Designing a minibinder for RNA polymerase subunit alpha

The target is DNA-directed RNA polymerase subunit alpha: MMFAEVEMKLAQYAQWAGNPLRPLNFPGRSIYARAIPDTIDEDALPALSDEEARAVGNALLALKQHQPQSHRAIEARFFFRMADDEIGRRCGLGTRKRVHEIRQRGYAFLQGRLSV

The starting minibinder is: SDDDDDEDLSEDERADKKFPIEIIKESKEENKKLRKQVLKKLKDPKKRKKFINILEAIDFILEGEDPEKEKDYDKLFARAFMLHTFKRKIKKVL

Backbone model:
């Protein structure tokens, strides 16, 4: 719970990034528009503003440059909802405990970037 | 000592690309199973049509270039993330 605010921002960012109505650099956008599901998403988190999402996105880019292993673990956790043992195996980051330590280091980095 | 960026990705970049590639490849078999479940379990034509549209979007993403040949990490990640997102939406209803 030490990084609860960072974890919430990351979850909100993954939700923001997964909105199919946002521009993606990906062909076939009209197909995605037809695939917009019913708005039955009872698990939706409060939306980030575009300014907040940009700040989180910039912090994640910096994390990728400075702590690439932490960035990889955080991506797998928040975008693909992987548990730490699966992250360790699929991303080559070792044991569940090692992955947990790697993610905590990444959260500290992100907290510093976002707290200013 | 320093290698060509085009030929030899950093260890972290290779690991990042490997993970999205695995997601895309796994989605081919999973999408076949989801399609069968949708056609079997969802008899309401309105609900079926909406989920079939999602399955078409998934198929379109999967018909793209071989993920192991894709050099643009951001495009590869976007494919994997959208596949995950659409599949999650179907599974929540089934």

Every structure and binding outcome here comes from computation, and none from experiment.

1. Is the binder weaker or stronger with A15V+D16L+A57F? Weaker, by prediction, so the starting design remains the running best. In binder helix 1, V15 and L16 sit more snugly against target C91 and R72, respectively. In helix 2, however, F57 only grazes target Y32, where alanine rested closely, and the helix loses its contact with target A35 and its salt bridges to R34 and D38. The larger ring may crowd this surface, though the swaps are not tested separately.

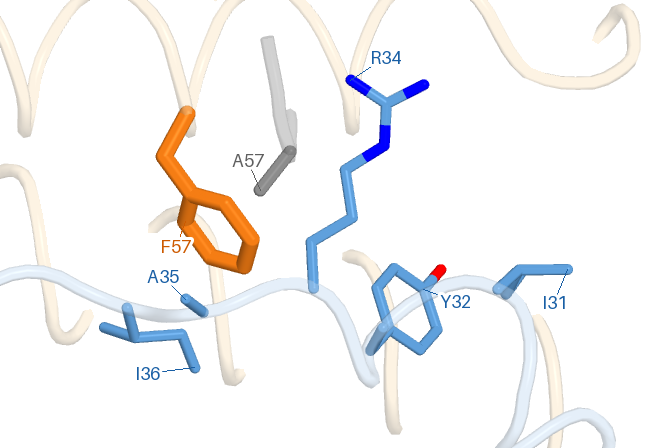
A57F beside target Y32, R34 and A35, with the old side chain gray, the new one orange and target residues blue. Dashes in these pictures mark polar contacts in a single prediction; a bond that most other predictions lack is treated as absent in the text.

2. How does F19H+E22L+K75P alter the interaction with the target? The predicted interaction is greatly diminished, and the mutant is dropped. Binder F19 normally nestles among target A76, F80, M82 and C91, while binder E22 pairs with target R90. The mutant cannot be placed reliably. A more polar ring, a lost charge and a proline that could distort helix 3 are all plausible causes, even though binder K75 has no lasting target contact.

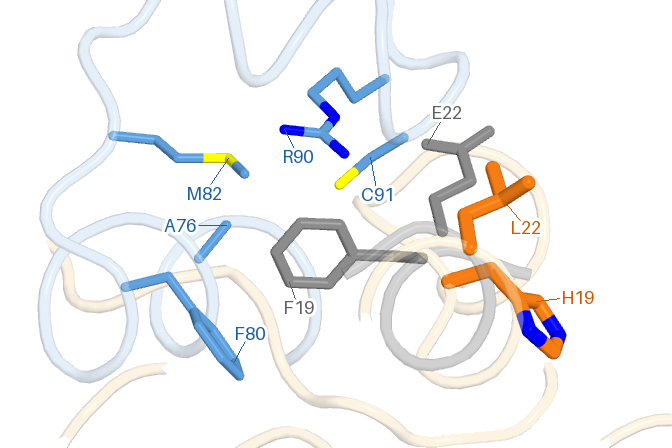
F19H+E22L laid onto the earlier design's pose, near target A76, F80, M82, R90 and C91.

3. Compared with the running best, does F77K improve binding? No, predicted binding declines. F77, in binder helix 3, lies against target E75, F79 and F80, and with lysine there the model finds no dependable arrangement. Although lysine could in principle pair with the glutamate, it is probably a poor substitute for a flat, nonpolar ring beside the target's phenylalanines.

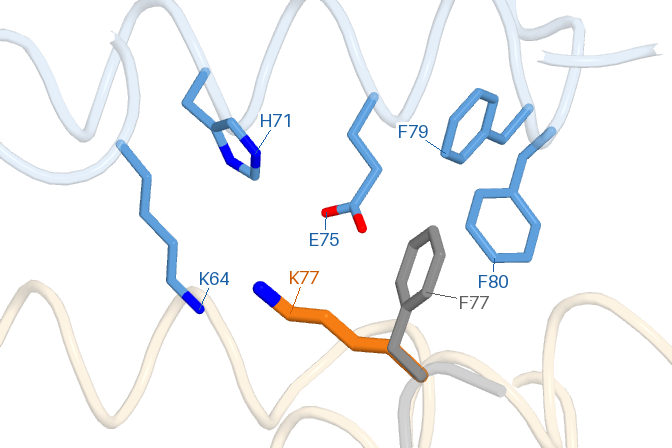
F77K with target K64, H71, E75, F79 and F80.

4. Does K50A+I54H+F77L make the binder weaker or stronger? Much weaker in the model, with no trustworthy bound position. The swaps remove the lysine that pairs with target D38, put a polar ring where isoleucine meets target A35, and shrink the side chain facing target F79 and F80. With helix 2 altered as well, this mutant cannot show whether leucine alone would serve at binder position 77.

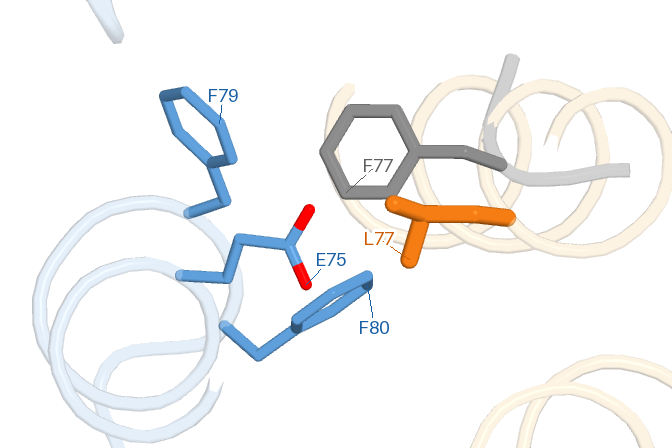
F77L with target E75, F79 and F80.

5. What does K87L do to the interaction? The computed interaction is enhanced, and this mutant becomes the running best. Neither lysine nor leucine at this helix 3 position keeps in touch with the target, and binder M82 loses its packing against target P20. The contacts do not explain the gain. Leucine might steady the binder's own helix, but that is conjecture.

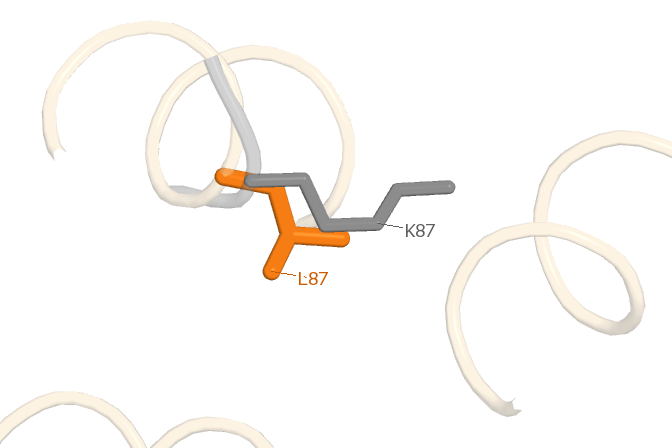
K87L, with no target residue close enough to be drawn.

6. Does D16R+N53V+F81W bind better than the running best? No, predicted binding falls sharply. In the running best, binder D16 forms a salt bridge with target R72. Arginine still lies against that residue but brings positive charge close to target K64. Binder V53 loses a faint contact with target A35, while W81 keeps the phenylalanine's partners, target A17, G18, F79 and F80. Charge reversal is a likely contributor, although tryptophan's bulk may also matter.

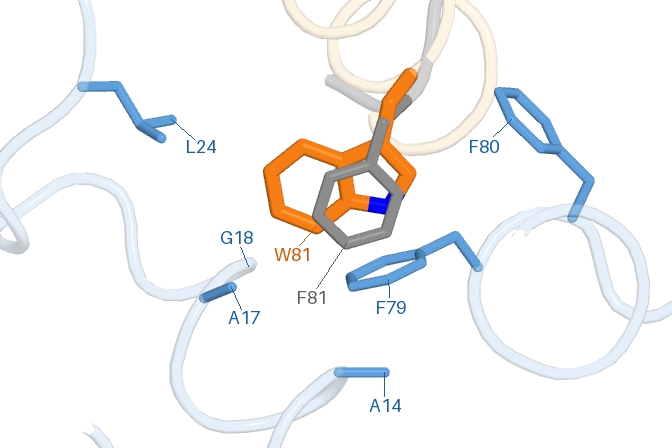
F81W among target A17, G18, F79 and F80.

7. Weaker or stronger with E22R+E26Q+A80L? Far weaker, as modelled, and the binder's placement becomes uncertain. Binder E22 and E26 both pair with target R90 beforehand, and the swaps turn one positive and the other neutral. Binder A80 fits against target F80, where leucine may have too little room. Either lost attraction or crowding could account for the result.

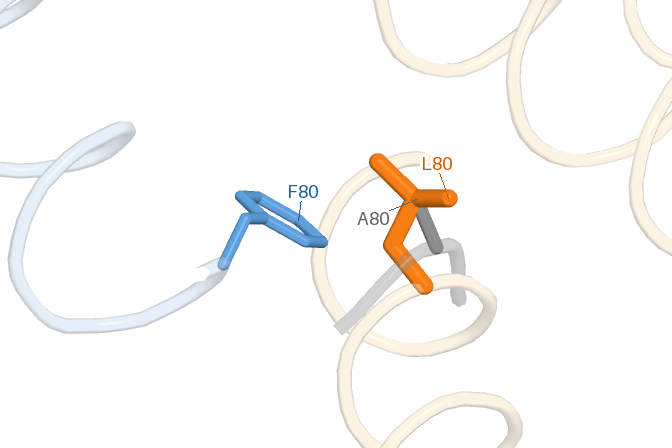
A80L laid onto the earlier design's pose, beside target F80.

8. How does F77N change the interaction? It is greatly diminished in the prediction, which offers no convincing docked structure. Short, polar asparagine replaces the ring that covers target E75, F79 and F80. Together with the lysine mutant, this single swap suggests that binder position 77 needs a broad nonpolar surface.

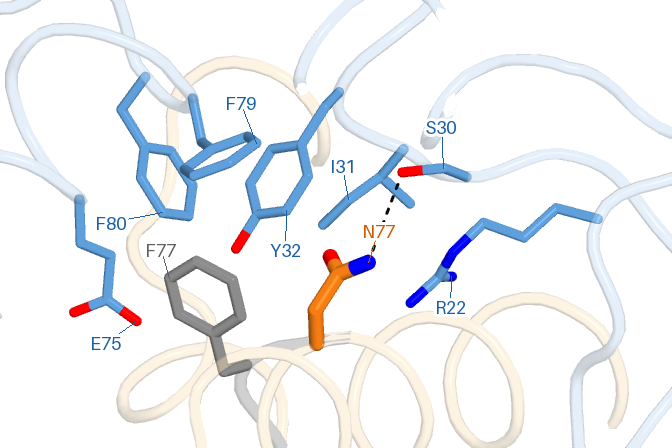
F77N with target residues including Y32, E75, F79 and F80.

9. Is binding improved over the running best by A78Y? Yes, predicted binding improves, and the swap is carried forward with K87L. Alanine in binder helix 3 scarcely reaches target F26, whereas tyrosine rests against it, plausibly adding useful contact between aromatic rings. Elsewhere, binder F19 gains contact with target R72, and binder F60 with target Y32.

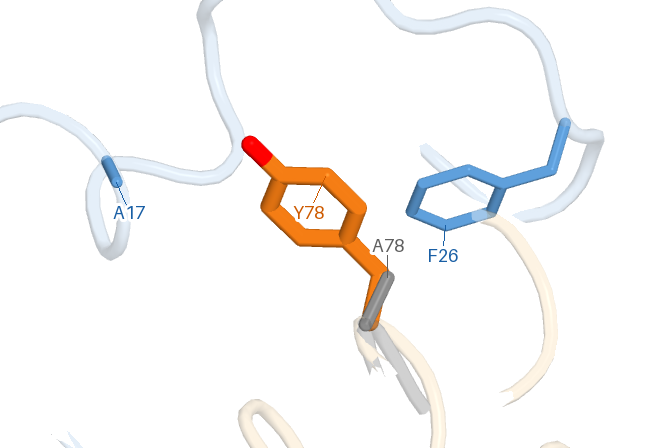
A78Y near target A17 and F26.

10. Is the E26D mutant weaker or stronger? Neither: predicted binding is about the same, and the running best keeps its glutamate. Both acids at this helix 1 position form a salt bridge with target R90. Aspartate is one carbon shorter, so the pairing seems to tolerate a small change in reach.

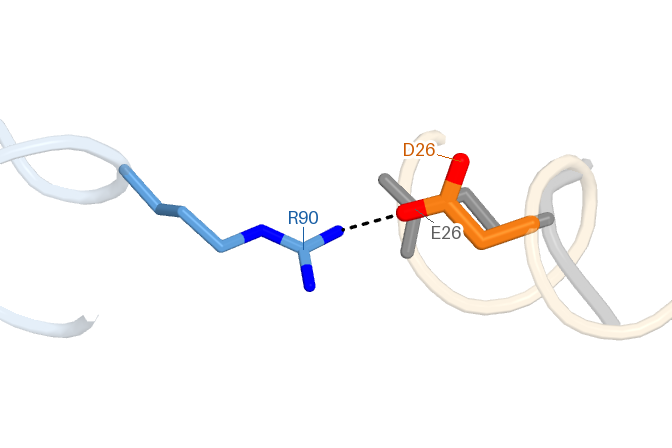
E26D beside target R90.

11. What effect does K75R+F81N+M82G have on the interaction? The modelled interaction is severely diminished, leaving no reliable pose. Of these helix 3 residues, F81 is the most engaged beforehand, lying against target A17, G18, F79 and F80. Binder M82 only brushes target G18, and binder K75 has no stable partner. Losing the ring is a natural suspect, but glycine may also loosen the helix.

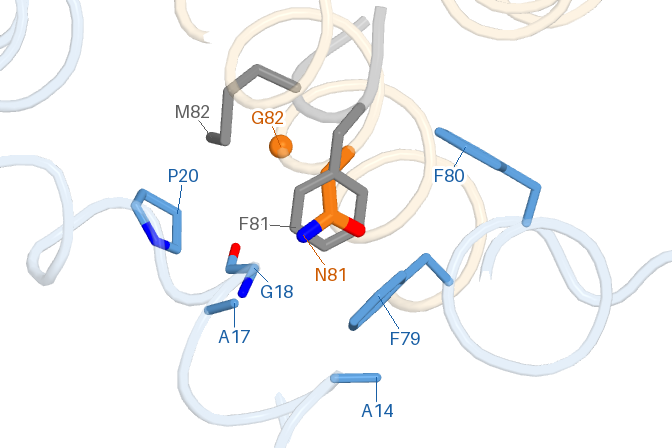
F81N+M82G near target A17, G18, P20, F79 and F80.

12. Against the running best, does N53Q+I54V+F77Y improve binding? No, computed binding declines. Binder Y77 retains the phenylalanine's partners, and V54 touches target I31 as well as A35, but binder Q53 loses the asparagine's hydrogen bond to the backbone of target R34. The binder shifts, giving up its E56 salt bridge to target R34 and some contact with target R72. Even conservative swaps can together unsettle an interface, and none can be singled out here.

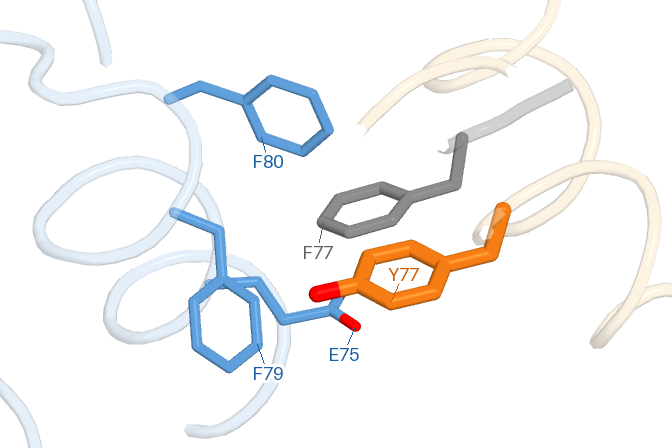
F77Y with target E75, F79 and F80.

13. Does the binder come out weaker or stronger with K50L+Y73S+Y78A? Weaker, the model predicts. Binder position 50 trades a salt bridge with target D38 for contact with target A35. Serine loses the hydrogen bonds from binder Y73 to target R72 and E75, and alanine no longer reaches target F26. The binder moves and finds new contacts, including a salt bridge from its D74 to target K64, but these apparently fail to repay the losses.

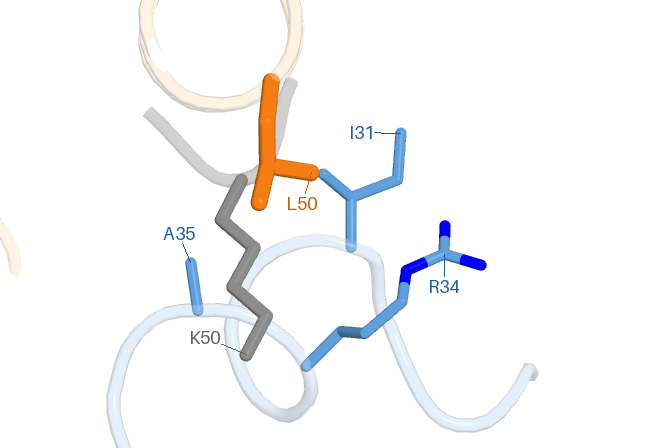
K50L near target I31, R34 and A35, with the old binder laid onto the new pose.

14. How is the interaction altered by D16M+E26K+K50Y? It is predicted to be greatly diminished. The original binder residues form salt bridges with target R72, R90 and D38, respectively. Afterward, methionine merely leans on target R72, lysine faces the like charge of target R90, and tyrosine lies against target P37. Nonpolar contact seems a poor exchange for this set of charge pairs, especially with repulsion added.

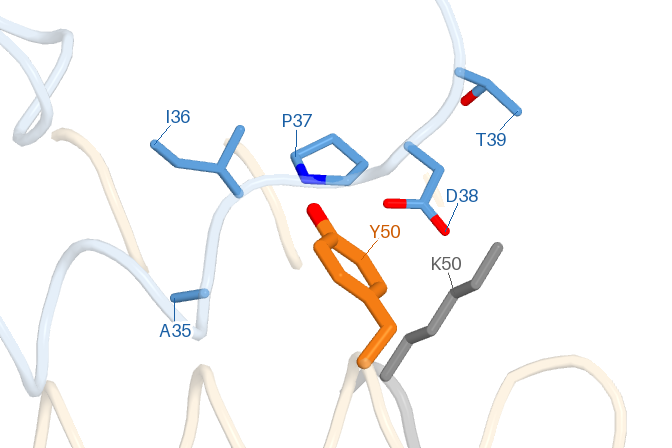
K50Y near target A35, P37 and D38.

15. Does D16N improve on the running best's binding? No, binding is expected to decline. Asparagine still hydrogen bonds to target R72 but cannot form the aspartate's salt bridge, and binder F19, F60 and F86 each lose some packing. Because the two side chains are nearly the same size, this single swap points to the value of negative charge at binder position 16.

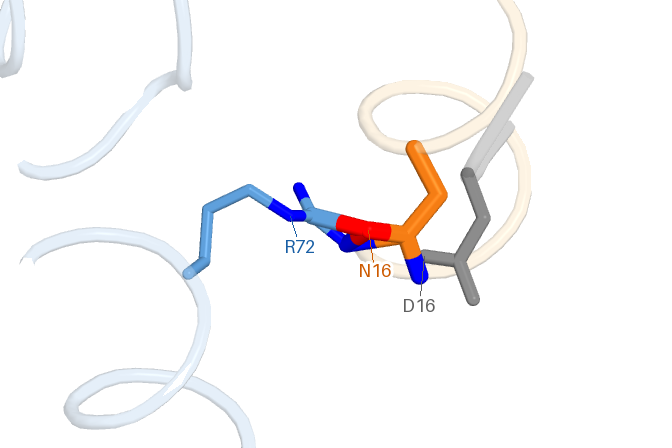
D16N beside target R72.

16. Weaker or stronger: the binder with E22D+F60Y+H84F? Stronger, by prediction, and all three swaps enter the running best. Binder Y60 keeps the ring's contacts with target P27, G28, I31 and Y32 and adds a hydrogen bond to the G28 backbone. Binder F84 reaches target R81 in addition to F80, while D22 gives up a marginal contact with target R90. Either new ring could help, but their shares are unknown.

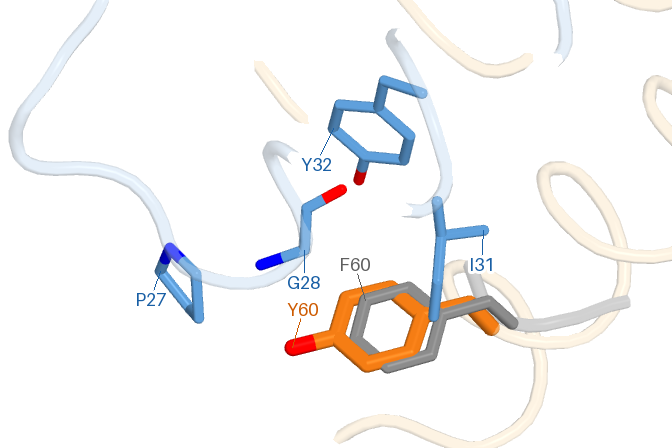
F60Y with target P27, G28, I31 and Y32.

17. How does P20L+E26D+Y60E affect the interaction? The predicted interaction is enhanced, making this the running best. Binder L20 reaches target F80, with which proline has no steady contact, and may also make helix 1 more regular. Binder D26 keeps the salt bridge to target R90, and binder D12 newly engages target P68 and R72. These gains may outweigh the contacts lost at binder position 60, where glutamate only skims target I31. Since E26D alone is neutral in mutant 10, the other swaps are likelier causes.

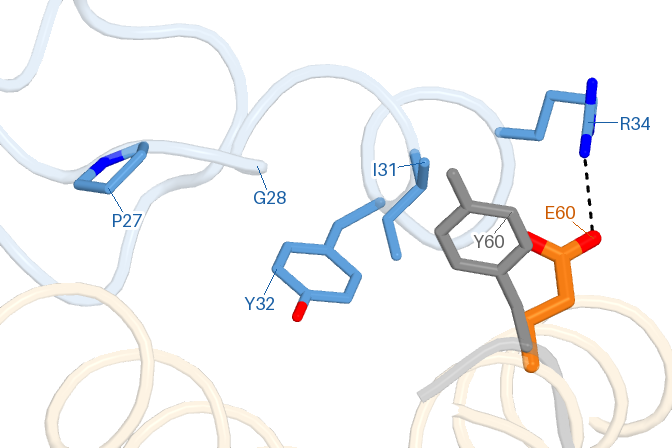
Y60E with target P27, G28, I31, Y32 and R34.

18. Compared with the running best, does F51A+F84H+F86L bind better? Yes, modelled binding improves, and the swaps are kept. Binder L86 holds on to target Y32 and A35 and exchanges target P20 for I36. The restored binder H84 retains target F80 but not F79 or R81, and binder position 51 has no steady target contact either way. Binder I61, M82 and T85 gain contacts at target I31, G28 and Y32, respectively, while binder K50 loses its salt bridge. Smaller side chains may let this region settle closer, though no swap is isolated.

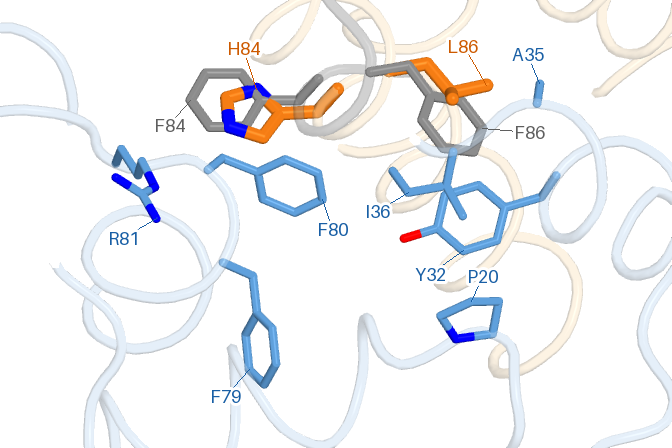
F86L+F84H with target residues including Y32, A35, I36, F80 and R81.

The best design overall is mutant 18: SDDDDDEDLSEDERADKKFLIDIIKDSKEENKKLRKQVLKKLKDPKKRKKAINILEAIDEILEGEDPEKEKDYDKLFYRAFMLHTLLRKIKKVL

It differs from the start by P20L+E22D+E26D+F51A+F60E+A78Y+F86L+K87L. Its predicted binding is far better, and its interface is modelled with confidence.

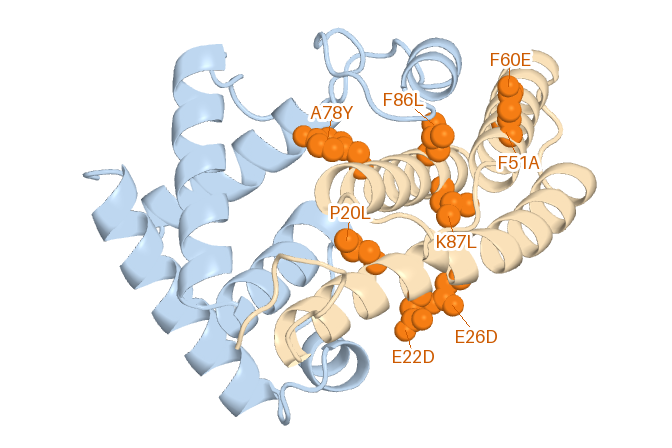
The whole final complex, with the target pale blue, the binder pale orange and side chains that differ from the start shown as orange spheres.

What does this target want from a binder? The predictions favor a nonpolar core around target F79 and F80. Binder F77 and F81 meet both rings, while binder F19, L20, I23, A80 and H84 surround target F80. The case for phenylalanine is clearest at position 77, where single swaps to lysine or asparagine do harm. Support for keeping binder F19, F81 and the small A80 comes only from combined swaps. Beside this core, the models favor a tyrosine at binder position 78 to reach target F26, and binder Y73 supplies a hydrogen bond to target E75.

The predictions also favor acidic side chains along helix 1: binder D12 and D16 for target R72, with D16 also reaching target K64, and either aspartate or glutamate at position 26 for target R90. The target surface around I31, Y32, A35 and I36 appears more accommodating. Medium-sized nonpolar residues such as binder I61, M82 and L86 cover it, and the best design manages without a ring at position 60 or a salt bridge from position 50.

The predictions argue against replacing the core rings with small polar or charged side chains, neutralizing binder D16, or placing positive charge opposite target R72 and R90. Added bulk is no sure gain, and seems most useful where it reaches a nearby nonpolar surface.